Biochemist: The target is a class B acid phosphatase from Actinomycetes, and the binder is a nanobody.

Target sequence: MNLKGACAVVLAATALTATALSGTASAAPSTLPSYSQWQADVKQAVDPVIPWLRDRVAQGGSKLAIVLDIDNTSLETEYNPGRPNKPVLAVAQWADQHNVSVLFVTARTSSSSARSQLGSAGYPVDGICTRQSGEGTAEGKQRCRRELTEEGYTITANIGNRSTDLEGGDYERGFKLPDYDGQLS

Starting nanobody: QVQLQESGGGLVMTGGSLRLSCAVSGRAFRVFGVAWFRQAPGKEREFVSGMRLVSGTTYSADSVKDRFTISRDKTKNTVYLQMNSLKPEDTAVYYCAATLSVNPDAIQNEEDYDYWGQGTQVTVSS

This is the structural model for those sequences.
């Protein structure tokens, strides 16, 4: 709701002018696709989610949930910091409307900062599990899903852009978004 | 967006009982956990008792777990702290707080709470 152009303008403009520095800020080759290609790839990966969730919800059960990664999954962190990744937002909104909890599992360490950004991006947020000090990324995300399952949730869909988002189970179906061989973290 | 309002504090004699209420409004069912904290004069704020709202699992500090019980009424969006066998050392301002963090240690960790009530005074006299 309170997404104003100020964030996008400031971050995008200043980061790109740093390419005047030798080696460029995006010094890595231009292996990341354009925004429009990324969105097309995201859409292709996300299109089966709602149909699957609809069928899954019809099978019944209680405490159904989806788990979403935040950076470059729920938010367009690389391309448009702080803005929602619209195909993923649509899944979250669908889940919210169908009594499926919307939970976030993230390598970030601050739940309050994550909640603020997700709320400003328009996400329903029913819970956030963050990485603890000393944990590796995959380790923290596996712990989060295990703990959510022990809490009583059924994690029907687990959506993330990195392979580490899907390692270790504790979900019924995984949906991998593009990360272009790790170049999109 | 989430608002918490405590009530039920007051003056009570040693050995007495008191029930605190925390009315949760706004996105009340969009929080993962609710807890009571307290701050006695000259001391740091400390965890008293908390509840994970989905599982119903409760946690209480050792100093109160035989005397205080946390519960909820879903129909009124209210969380309660029943305090029995009160002692002068229970004198404090009691705060209700809510968290969206699902980490297990979050229920007991003050830094994981984003929403706080204004507090209600409990005074236990001899």

Where is the site?

Structural biologist: It spans a target strand and the neighbouring helices and loops. The nanobody's CDR3 pairs with the strand at target I128, CDR2 meets target E151, and CDR1 reaches target D96 and D126. Numbering runs sequentially along each chain, without an antibody scheme. Every structure and binding change here is a computed prediction, with nothing measured.

Biochemist: Does a candidate with F32R and N103T tend to improve or spoil binding?

Structural biologist: It tends to spoil predicted binding. Binder F32 originally rests against target E151, while binder N103 touches target C129 and hydrogen-bonds to T130. The variant cannot be placed reliably, so neither swap can be singled out. The start remains the running best.

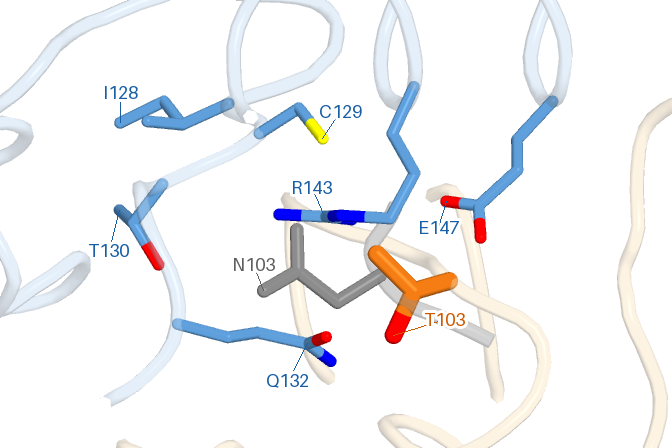
N103T laid onto the earlier pose, with the old side chain gray, the new one orange, and target residues including C129 and T130 blue. Each close-up shows one of several predicted models, with close polar atoms joined by dashes; only those that persist from model to model count as bonds in the text.

Biochemist: What verdict would you give S55E?

Structural biologist: Unfavourable; modelled binding goes down. This CDR2 serine hydrogen-bonds to target E151, and with glutamate the binder's position becomes uncertain. A longer, negative side chain probably fits poorly beside that carboxylate.

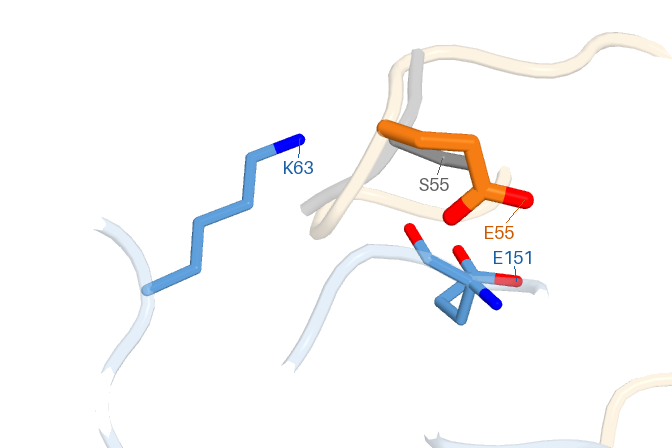
S55E laid onto the earlier pose, beside target K63 and E151.

Biochemist: Would S101L with P104Y count as affinity maturation?

Structural biologist: Yes, predicted affinity rises. In CDR3, position 101 grazes target S111 and I128 either way, and leucine also brushes T130. Proline 104 lies against target E147, which tyrosine only skims here. These contacts don't explain the gain, but both swaps enter the running best.

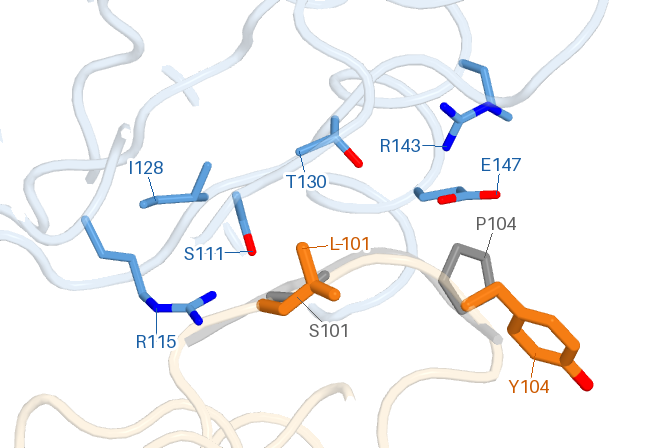
S101L and P104Y, with target S111, I128, T130 and E147.

Biochemist: Compared with that running best, has the F32P version improved binding?

Structural biologist: Yes, computed binding has improved. This CDR1 position trades contact with target E151 for G127. Binder R30 gains a hydrogen bond to target N99 and binder V54 reaches target G152, while binder V102 leaves target G127. Proline restricts the backbone and may favour a useful loop shape. F32P is carried forward.

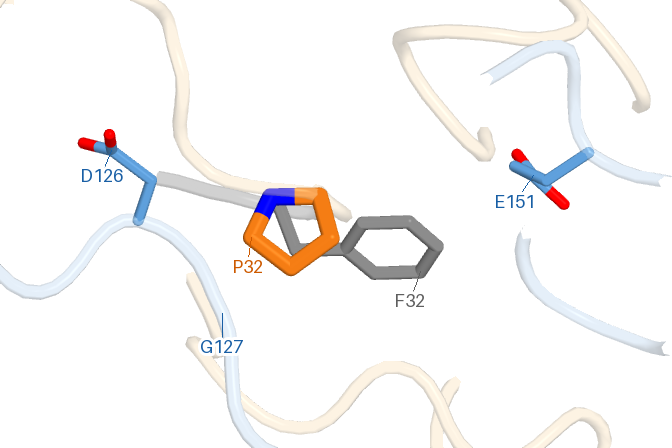
F32P, with target D126, G127 and E151.

Biochemist: How should Y104K with Y115H rank against the running best?

Structural biologist: Level with it in predicted binding, so neither is kept. Binder Y104 now lies against target E147 and hydrogen-bonds to its backbone and to E150; lysine retains contact and a hydrogen bond with E147 only. Histidine 115 gives up the tyrosine's contact with target R115, and binder L101 leaves target T130. Those lost contacts seem dispensable in this combination.

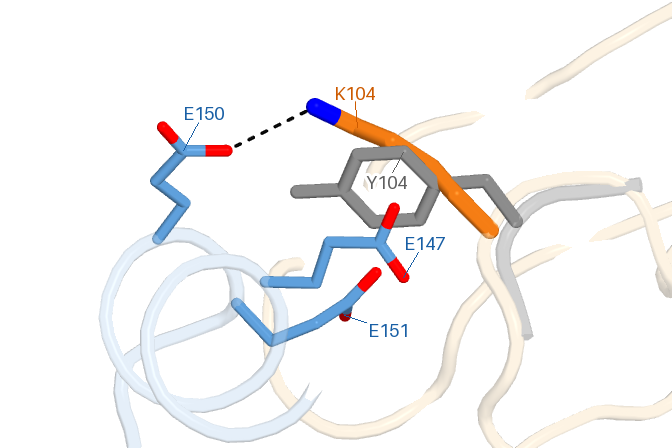
Y104K, with target E147, E150 and E151.

Biochemist: Would you expect R30L to help this binder engage the target?

Structural biologist: No, it is expected to hinder engagement. The CDR1 arginine forms salt bridges with target D96 and D126, and hydrogen bonds to N99 and the D96 backbone. Leucine merely leans on D126, and binder L101 loses target T130. A greasy side chain is presumably a poor neighbour for these aspartates.

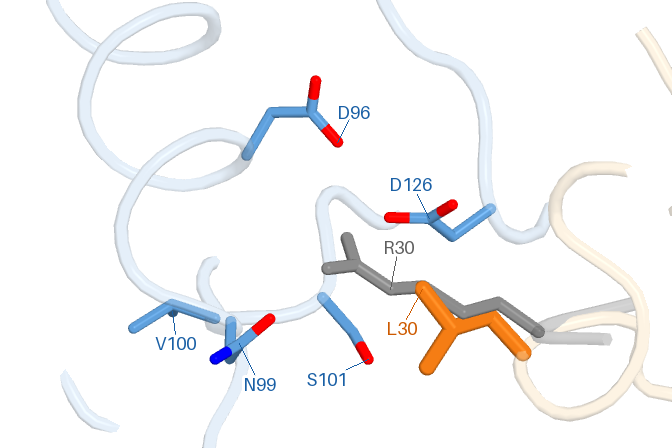
R30L, with target D96, N99 and D126.

Biochemist: Does R52Y tend to improve binding or spoil it?

Structural biologist: It tends to spoil it in the prediction. Tyrosine still touches target E151, but the CDR2 arginine's salt bridge is gone. A rigid, neutral ring may suit this spot less than a flexible, charged chain, though shape and charge cannot be separated here.

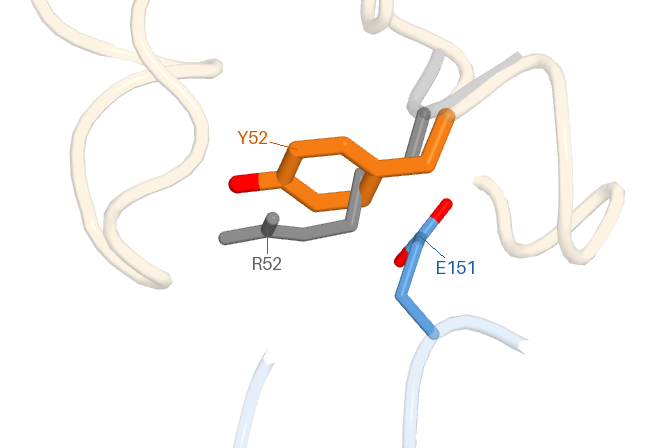
R52Y beside target E151.

Biochemist: What is your verdict on R30S?

Structural biologist: Neutral; computed binding is flat, and arginine stays. Serine replaces the network around target D96, N99 and D126 with a hydrogen bond to D126, while binder L100 loses contact with target V125 and D126. Set beside the leucine result, this suggests that polarity matters more at position 30 than the salt bridges do.

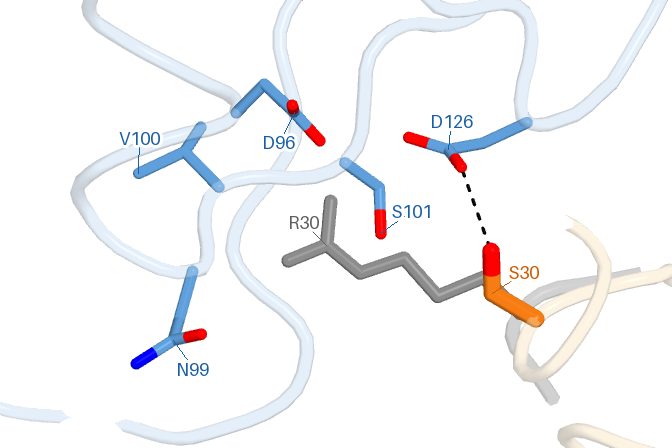
R30S, with target D96, N99 and D126.

Biochemist: Would R30S together with Y104P be an affinity-maturing change?

Structural biologist: No, it erodes predicted affinity. Serine now hardly reaches target D126, and binder L100 loses that residue. The restored proline touches target E147 without tyrosine's hydrogen bonds to E147 and E150. Since R30S alone is neutral, the proline looks responsible, at least alongside serine 30.

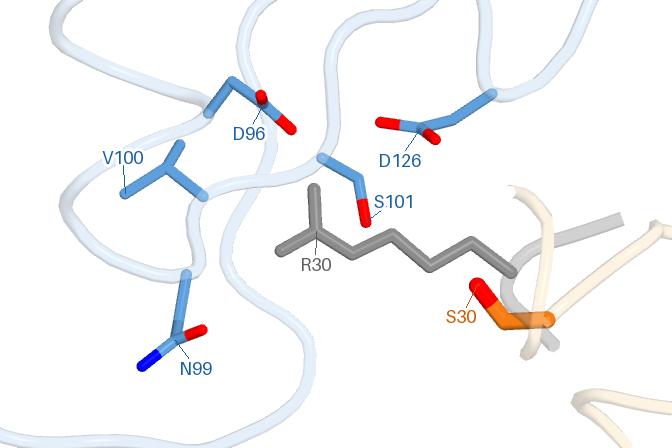
R30S in the paired candidate, near target D96, N99 and D126.

Biochemist: Against the running best, does the S55R and V102I version bind better?

Structural biologist: No, modelled binding declines. Arginine 55 still touches target E151 but exchanges serine's hydrogen bond there for one to the E150 backbone. Isoleucine 102 keeps valine's backbone pairing with target I128 and its contacts with C129 and L148, adding packing against G127 and I128. Meanwhile, binder V54 loses target G152 and binder L101 loses target T130. Extra bulk at either position could be unsettling the fit.

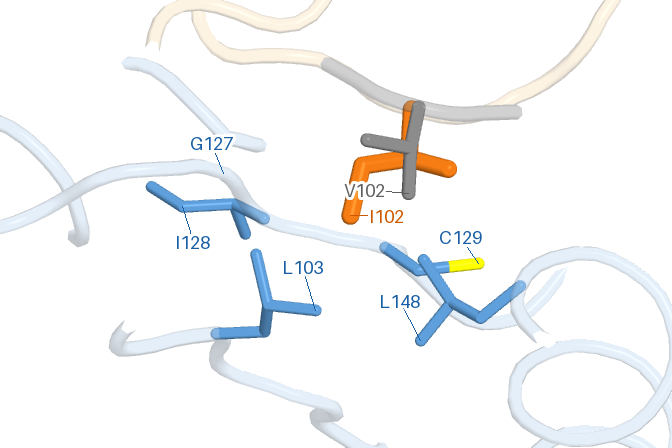
V102I, with target G127, I128, C129 and L148.

Biochemist: Where should the G33S candidate rank?

Structural biologist: Above the running best in predicted binding, so it takes over. Neither glycine nor serine at this CDR1 position makes a lasting target contact, so the contacts offer no explanation. Serine might steady the loop by limiting its flexibility.

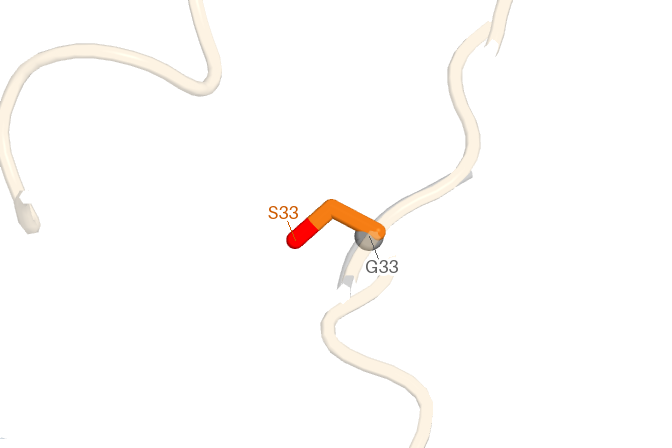
G33S, with no target residue near enough to draw.

Biochemist: Should V54I help the binder engage?

Structural biologist: No, modelled engagement seems unaffected, and valine stays. Both residues hydrogen-bond through their backbone to target K63 and nestle against K63 and Y153. Isoleucine also reaches target G152, apparently to no advantage.

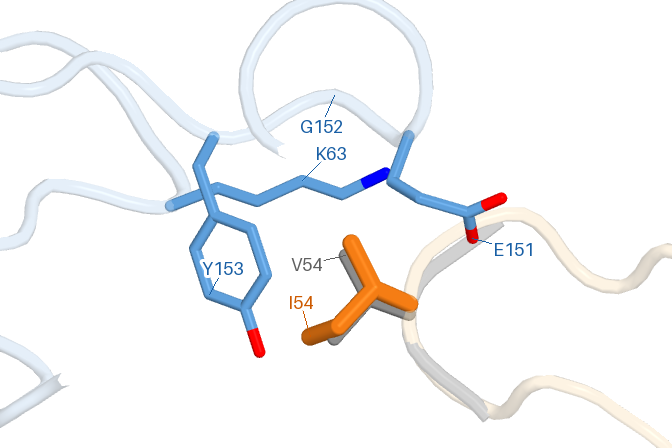
V54I, with target K63, G152 and Y153.

Biochemist: Does V54I combined with D114Q tend to improve or spoil binding?

Structural biologist: It seems to do neither in the prediction, so the running best stands. Isoleucine again adds target G152. In CDR3, glutamine 114 stays against target R115 but loses aspartate's salt bridge. With V54I neutral alone, that bridge appears to contribute little.

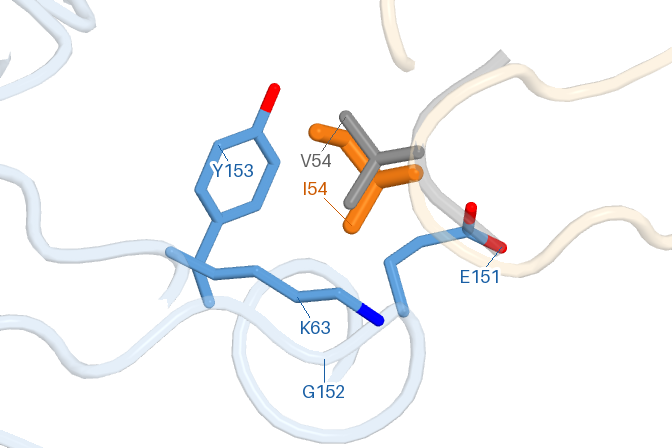
V54I in the paired candidate, near target K63, G152 and Y153.

Biochemist: What verdict does L100T get?

Structural biologist: Unfavourable; predicted binding goes down. This CDR3 leucine lies across target R115, V125 and D126. Threonine preserves the backbone pairing with target I128 and the R115 contact but loses the others. The shorter, more polar side chain probably covers this patch too poorly.

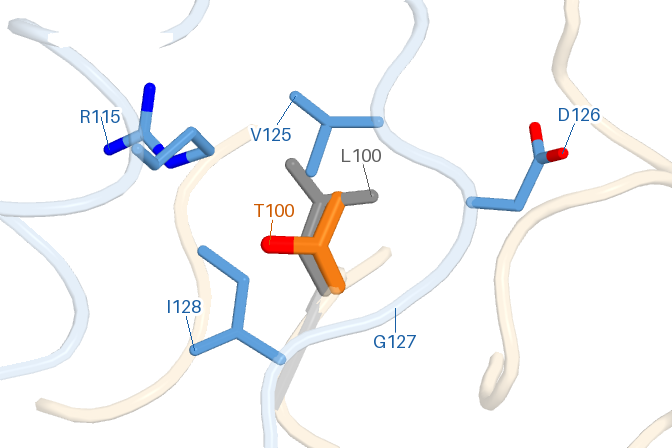
L100T, with target R115, V125, D126 and I128.

Biochemist: Would V54T with Y104R mature affinity?

Structural biologist: No, computed affinity stays flat, and neither is adopted. Threonine 54 still touches target K63 and Y153, loses the backbone bond to K63, and adds a hydrogen bond to Y153 and contact with E151. Arginine 104 stays against target E147, adds a backbone bond to it, and turns tyrosine's hydrogen bond with E150 into a salt bridge. Binder R52 loses its salt bridge to target E151, so gains and losses may cancel.

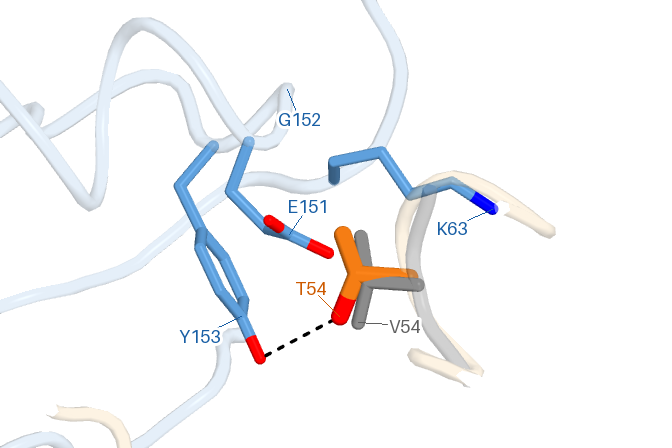
V54T, with target K63, E151 and Y153.

Biochemist: Compared with the running best, has the R52Q version improved binding?

Structural biologist: No, predicted binding has declined sharply. Arginine presses against target E151 and pairs with its charge, whereas glutamine scarcely reaches it. Binder S55 also loses its hydrogen bond to that glutamate. This wider loss may explain the large drop, since tyrosine at 52 at least keeps the packing.

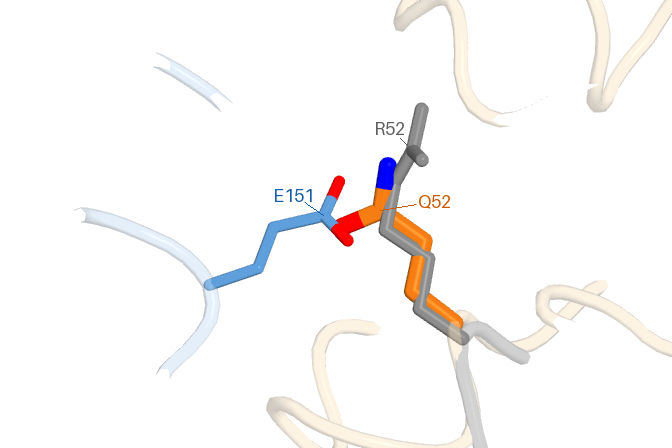
R52Q beside target E151.

Biochemist: Which design comes out best overall?

Structural biologist: The one carrying F32P, G33S, S101L and P104Y. Its predicted binding is far better than the start's, and its interface is modelled with confidence.

Final nanobody: QVQLQESGGGLVMTGGSLRLSCAVSGRAFRVPSVAWFRQAPGKEREFVSGMRLVSGTTYSADSVKDRFTISRDKTKNTVYLQMNSLKPEDTAVYYCAATLLVNYDAIQNEEDYDYWGQGTQVTVSS

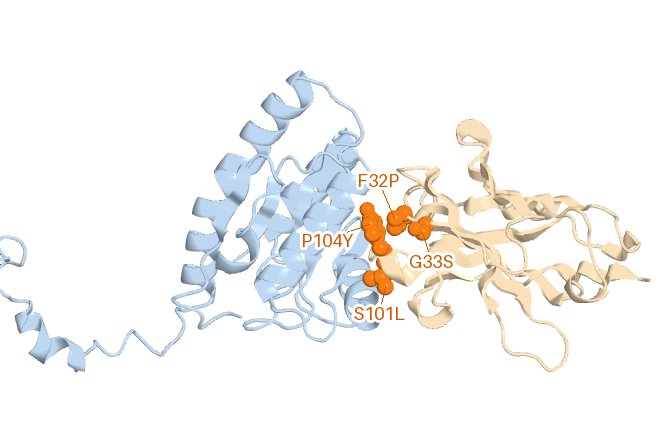
The whole final complex, with the target pale blue, the binder pale orange, and side chains that differ from the start as orange spheres.

Biochemist: What does this target want from a binder?

Structural biologist: The predictions favour a CDR3 whose backbone pairs with target I128 through binder L100 and V102, with leucine's hydrophobic bulk at 100 and binder N103 hydrogen-bonding to target T130. They also favour arginine at binder 52 and a small hydrogen-bonding serine at 55, both holding target E151.

In CDR1, they favour proline at 32, serine at 33 and a polar residue at 30, facing the target's D96 and D126, which binder R27 also bridges in the final model. Tyrosine suits binder 104, with lysine or arginine tolerated in paired swaps. Binder positions 54, 114 and 115 look permissive.

The swaps to avoid, by these predictions, put leucine at binder 30, glutamate at 55, threonine at 100, or tyrosine or especially glutamine at 52.